The target was an SH3 domain-containing protein from Anaerococcus, possibly just one domain of it: MILSSCQKEDDYQPQEITIHENQKEEKSDDSLQIDGLYEVTDDADIYADMDEETAFDKLEKGSFVKIEGESENGFVRVELDGDSFYIKTKYLKEI

The starting binder was a nanobody: DVQLVESGGGLVQPGGSLRLSCAASESDIGSYILAWYRQGPGEQRELVAVISSSGNTNYADSVKGRFTISRDNAKNMVYLLMSNLRPEDTAVYYCNRLNGEPWGQGTQVTVSS

Here is the predicted structure of the unmutated complex.
Amino acid sequence: MILSSCQKEDDYQPQEITIHENQKEEKSDDSLQIDGLYEVTDDADIYADMDEETAFDKLEKGSFVKIEGESENGFVRVELDGDSFYIKTKYLKEI
Amino acid sequence: DVQLVESGGGLVQPGGSLRLSCAASESDIGSYILAWYRQGPGEQRELVAVISSSGNTNYADSVKGRFTISRDNAKNMVYLLMSNLRPEDTAVYYCNRLNGEPWGQGTQVTVSS
């Protein structure tokens, strides 16, 4: 008498499931929270406007900035120590 | 409370030079990012030059090589040296923190023969 089979009821278990749990949250164009505090993840150029040609200085990795507007074309306006300027959104992570 | 007052504008012939001054009162501007803007007749205000607290600069393409922004933190001053002026440089010039408010009255520069 073999009782070993009490294990396998068909488990209904959804075995695996291909989850396309997307990673859409990283692709949201409005994922940045206005007035939210973000950390600069690598040394990054800062810009006077949303234009590559307006780069005028850099922020160091580990700086913190506050978001002041919606991102557009990979730029976002931020504030640090009372100054407002633009940075590329790819350098920002939520704290 | 930062108030920035522009001065040094005037009437100048094409090819001439002017130096604009921006004086801060009450507040030390040494840590600020500062900029000059201008607004010509019927135009929107545009960025002309920017200077960071560490002295790094950038300029609008239309003025590169002709204008120089500088700062003297000991005197609490920002300057715009304008050389080889053209009629297209005619505008009211404003000094402010980068992307800051409010705006001062500005100083008129008129380039005309």

The target's site comprised strand residues Y47, F56, D57, R77 and D83 through Y86, and loop residues A48, E53 through A55, D81 and G82. The binder's I33 (CDR1), V50, S52 and N58 (CDR2) and L98 (CDR3) surrounded target F56. Its S52, S54 and N56 hydrogen-bonded to target D57, and its R97 formed a salt bridge with target D83. Numbering is sequential along each chain, with no antibody scheme.

All structures and binding effects here were computed, not measured. Each candidate was built on and compared with the template, the best design up to that point.

When T57L and L98T went into the binder, predicted affinity fell sharply. Binder T57 had only grazed target F56, while L98 had rested against target A48, F56 and F85. The candidate could not be placed reliably. Losing leucine's hydrophobic bulk was a plausible cause, though the two mutations were not separated.

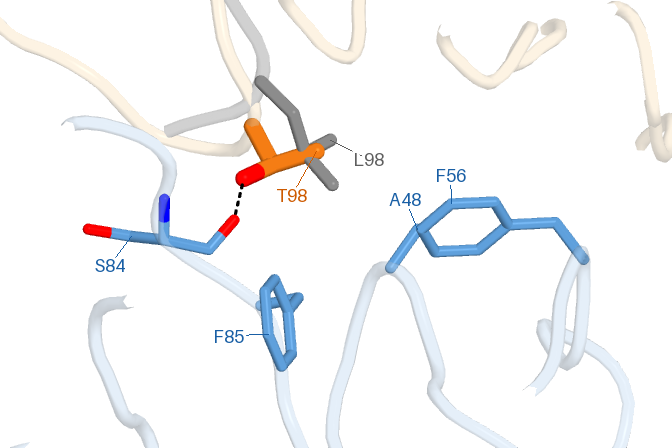
L98T beside target A48, F56, S84 and F85, with the old side chain gray, the new one orange and target residues blue. Throughout, dashed lines are the polar contacts of just the one model drawn; the discussion ignores those that don't recur across predictions.

Variant N58S behaved as a weaker binder in the prediction. In CDR2, asparagine had hydrogen-bonded to the backbone of target E53 and A55 and touched T54 and F56. Serine kept only the A55 bond and the F56 contact, probably being too short to span this loop.

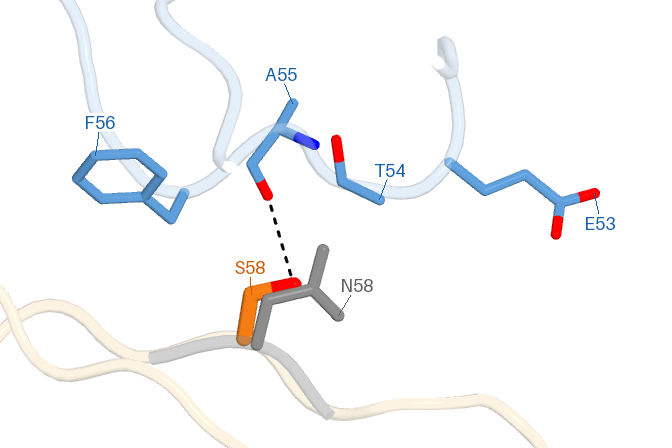
N58S with target E53, T54, A55 and F56.

T57A and R97P, applied together, yielded a looser predicted binder. Alanine skimmed target F56 as threonine had, but proline gave up arginine's salt bridge to target D83 and its contact with G82. Binder N58 also lost target T54. The missing charge pair was the likelier culprit, although neither mutation was tried alone.

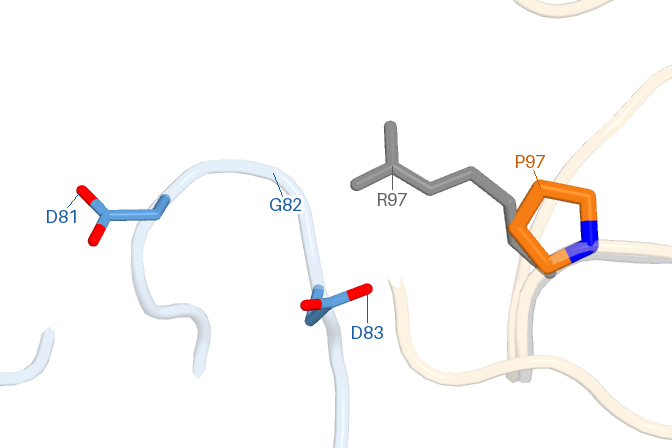
R97P with target D81, G82 and D83.

With Y32E in the binder, computed affinity dropped. This CDR1 tyrosine had hardly met target D83, and glutamate placed a second negative charge beside it. Binder R97 also lost its salt bridge to D83 and its contact with G82, suggesting that repulsion at the rim could unsettle a neighboring interaction.

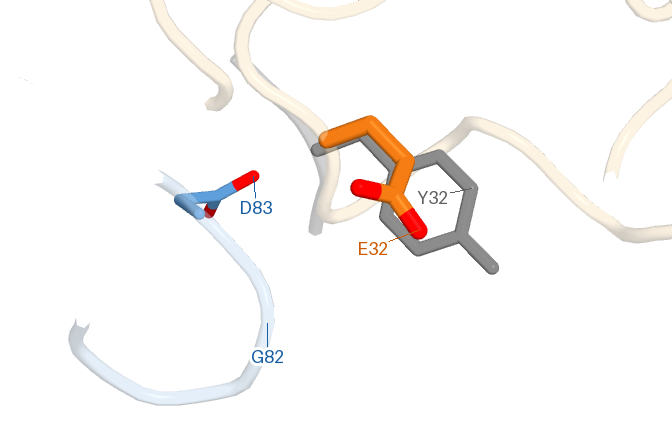
Y32E with target G82 and D83.

Variant N56G was predicted to be an improved binder. The CDR2 asparagine had leaned on target D57 and hydrogen-bonded to it, whereas glycine merely brushed target F56. The contacts did not explain the gain, though glycine's backbone freedom may have eased the turn. This candidate became the template.

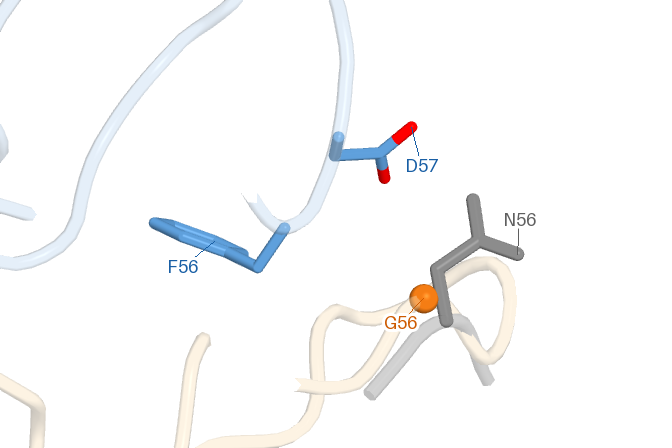
N56G with target F56 and D57.

S52P yielded a far looser binder in the model. The CDR2 serine had fitted against target F56 and D57 and hydrogen-bonded to the latter, and the candidate had no dependable binding position. Proline lacks a hydroxyl and constrains the backbone, either of which might have mattered.

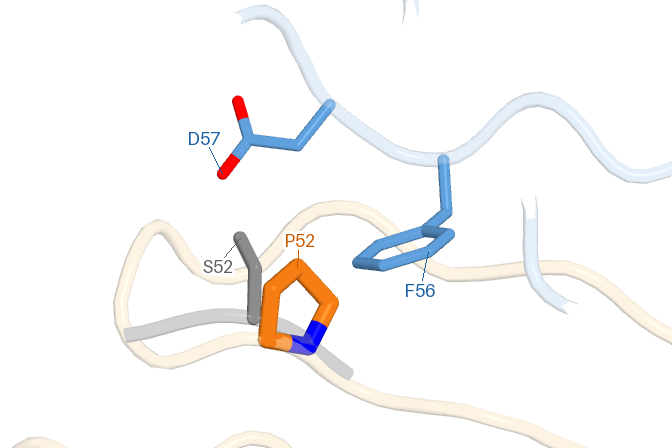
S52P with target F56 and D57.

When I33V was introduced, predicted affinity held. Valine kept the binder's contacts with target F56 and D83 and its backbone hydrogen bond to D83, losing only F85. A slightly smaller branched side chain apparently sufficed, but the template kept isoleucine.

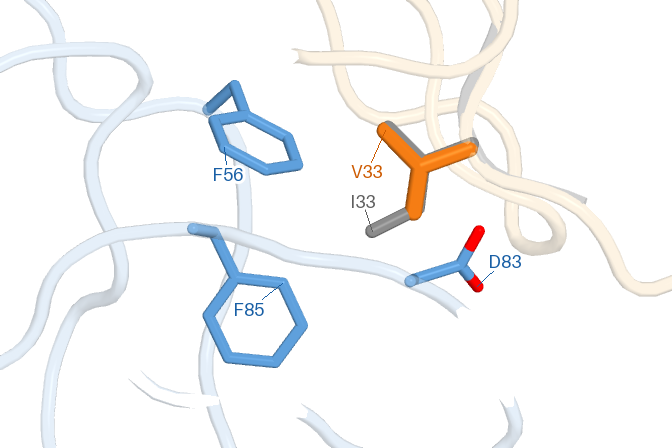
I33V with target F56, D83 and F85.

Variant S52M behaved as a severely compromised binder in the prediction. Serine's close fit to target F56 and D57 again gave way to an uncertain placement. Methionine is flexible where proline is rigid, so the shared result pointed to a need for serine's small size, its hydrogen bond, or both.

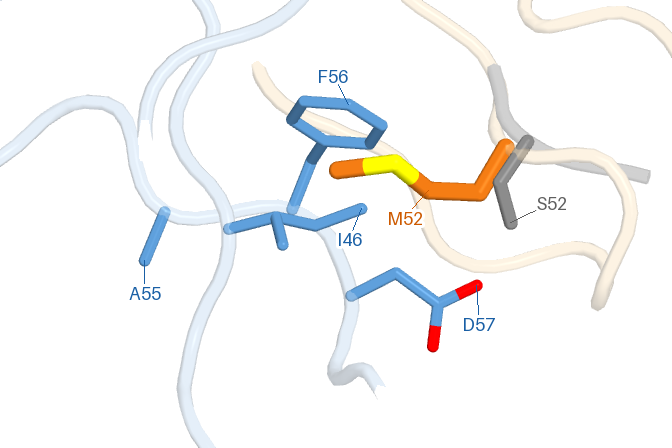
S52M laid onto the earlier design's pose, with target I46, A55, F56 and D57.

S31A with R97H yielded a much weaker predicted binder. Binder position 31 stayed at the fringe of target D83. Arginine had bonded to the target's D81 backbone, lain against G82 and paired with D83, while histidine scarcely reached the last two. Being shorter and mostly uncharged, it probably suited this acidic loop poorly, though S31A may have contributed.

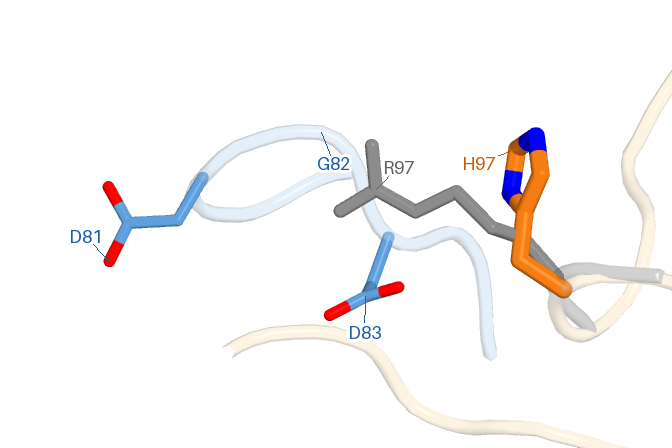
R97H with target D81, G82 and D83.

Once S31T and N58F were in the binder, computed affinity rose. Threonine, like serine, made only glancing contact with target D83. Phenylalanine traded asparagine's hydrogen bonds for broad contact with target E53, T54 and F56. Binder T57 gained a backbone-to-backbone hydrogen bond with target F56, while binder L98 lost F85. Neither mutation could take sole credit, and both entered the template.

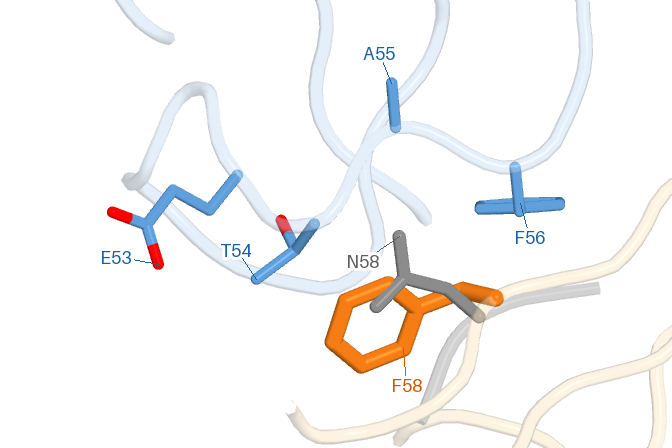
N58F with target E53, T54, A55 and F56.

Variant L98F was modelled as a much poorer binder. The CDR3 ring kept leucine's contacts with target A48 and F56 and added F85, while binder F58 gained target A48 and lost E53. Extra contact did not account for such a fall, but the bulky ring may have strained the fit.

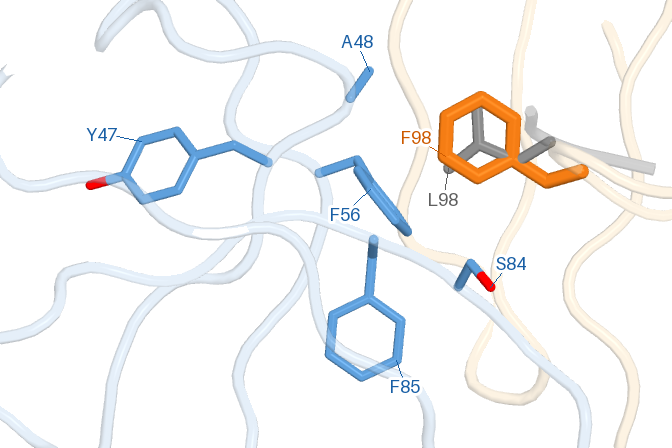
L98F with target Y47, A48, F56, S84 and F85.

T31Y and S52N, applied to the template, yielded a far looser predicted binder. Binder T31 had been peripheral to target D83, whereas S52 had nestled against target F56 and D57. No trustworthy complex emerged. Asparagine can hydrogen-bond but is larger than serine, so crowding would fit all three replacements there, although the tyrosine could also have been responsible.

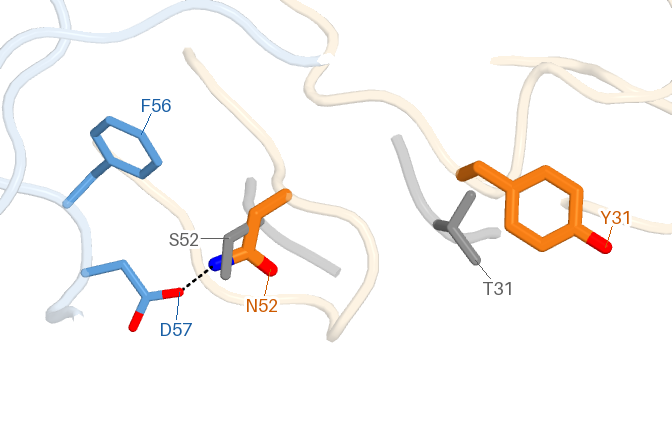
S52N and T31Y, with target F56 and D57.

When S54R went into the binder, predicted affinity was essentially unchanged. In CDR2, serine's hydrogen bond to target D57 became a salt bridge, joined by a bond to the target's K58 backbone. The cost of desolvating and ordering a long side chain may have cancelled the benefit. Serine stayed.

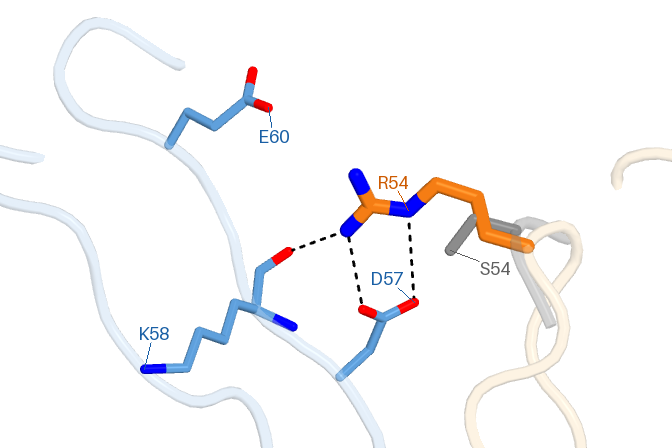
S54R with target D57, K58 and E60.

Variant F58T behaved as a weaker binder in the calculation. Threonine still touched target T54 and F56 and replaced the ring's contact with E53 by a hydrogen bond to its backbone. However, binder T57 lost its backbone bond to target F56. Like serine, threonine seemed too short to cover this loop well.

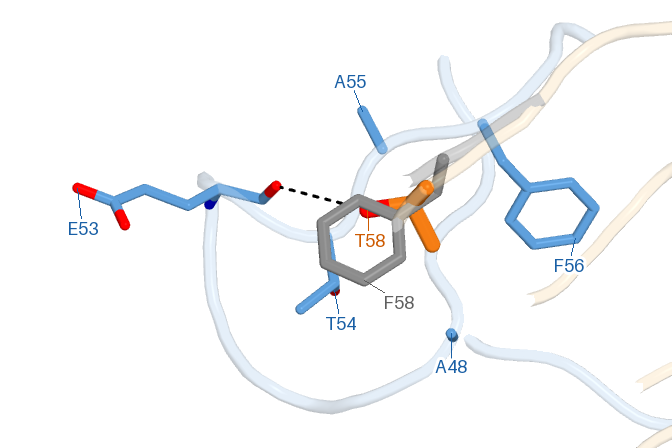
F58T with target A48, E53, T54, A55 and F56.

N99L yielded a tighter predicted binder. The CDR3 asparagine had offered a hydrogen bond to the target's S84 backbone. Leucine instead settled against target R77, S84, F85 and Y86 and bonded to R77 through its own backbone, while binder L98 regained F85. Covering this partly aromatic strand surface probably explained the gain, and the mutation joined the template.

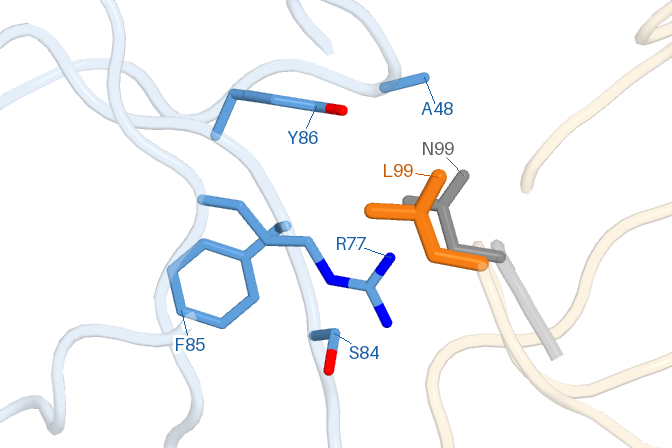
N99L with target A48, R77, S84, F85 and Y86.

With V50I in the binder, computed affinity fell steeply. The CDR2 isoleucine kept valine's contact with target F56 and reached A48, but binder T57 lost its backbone bond to target F56, and binder F58 lost E53. One extra methyl group may have been enough to wedge the surfaces apart.

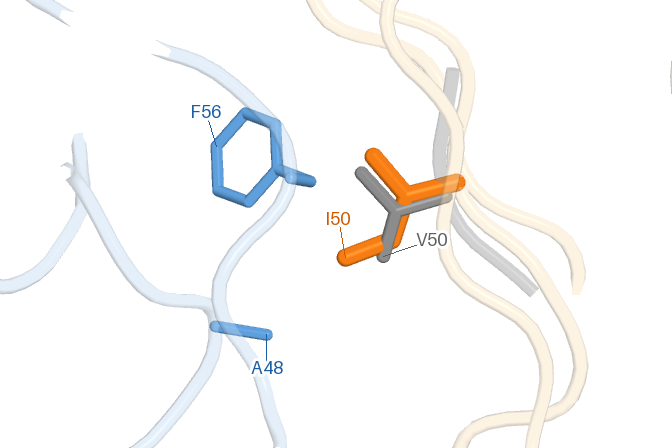
V50I with target A48 and F56.

Variant F58N was predicted to bind about as well as the template. The ring had by now been touching target E53 and T54. Asparagine restored hydrogen bonds to the target's E53 and A55 backbone and contacted T54, A55 and F56. Phenylalanine stayed, but the tie cautioned against crediting it alone for the earlier gain.

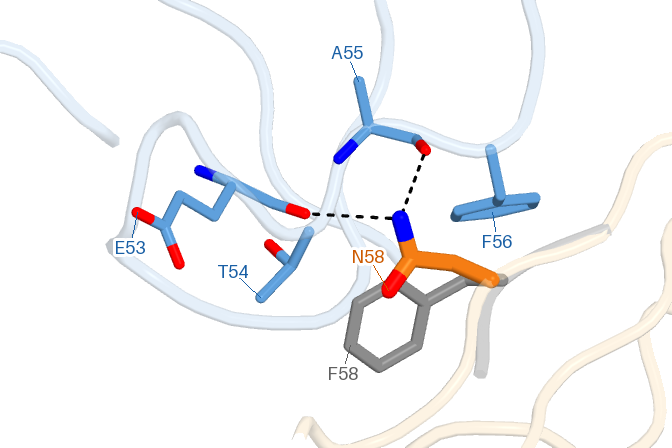
F58N with target E53, T54, A55 and F56.

Y32H and I33A together yielded a much looser binder in the prediction. Histidine gained a hydrogen bond to target D83, which tyrosine had only grazed. Alanine kept the backbone bond to D83 but lost isoleucine's packing against target F56, D83 and F85. Binder R97 lost target G82 and its salt bridge, and binder T57 lost its backbone bond. A cavity at position 33 was a plausible cause, but histidine could not be excluded.

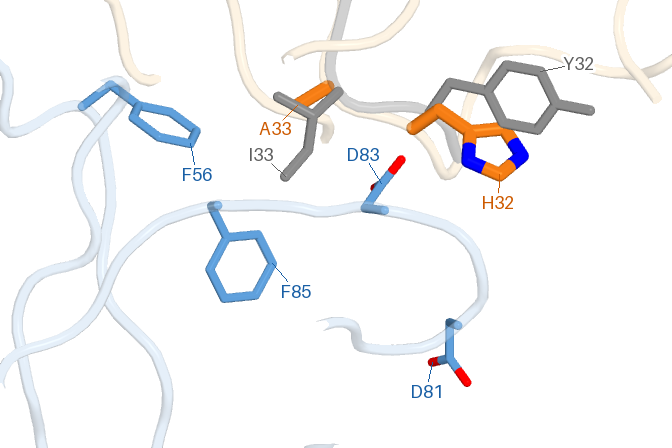
I33A and Y32H, with target F56, D81, D83 and F85.

The best design overall carried S31T, N56G, N58F and N99L. It had a confidently modelled interface and was predicted to bind far better than the start: DVQLVESGGGLVQPGGSLRLSCAASESDIGTYILAWYRQGPGEQRELVAVISSSGGTFYADSVKGRFTISRDNAKNMVYLLMSNLRPEDTAVYYCNRLLGEPWGQGTQVTVSS

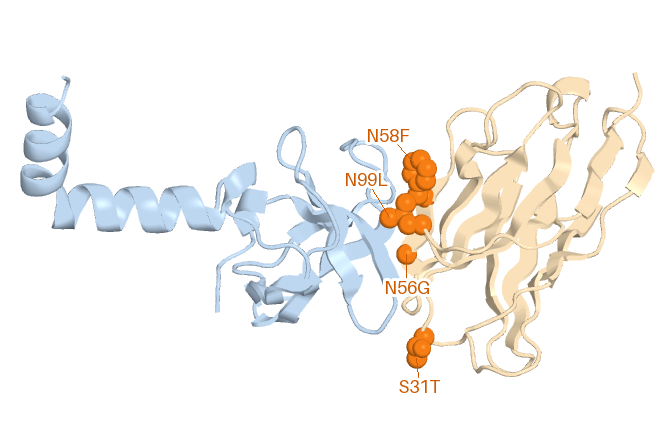
The whole final complex, with the target pale blue, the binder pale orange and side chains that differ from the start as orange spheres.

The predictions favored a closely sized hydrophobic surface around target F56, A48 and F85: isoleucine or valine at binder position 33, valine at 50 and leucine at 98. Leucine at 99 extended that surface toward target R77 and Y86. Larger side chains at 50 and 98 were strongly disfavored, even though they reached more of the target.

On the polar edges, the predictions favored serine at binder position 52 and serine or arginine at 54 facing target D57, with glycine at 56. Designs that replaced binder R97, the partner of target D83, fared worse, though always alongside a second mutation. Binder position 58 suited either phenylalanine or asparagine against the target's E53 to A55 loop. The changes to avoid were short hydroxyl side chains at 58, anything bulkier than serine at 52, and a negative charge at 32 beside target D83.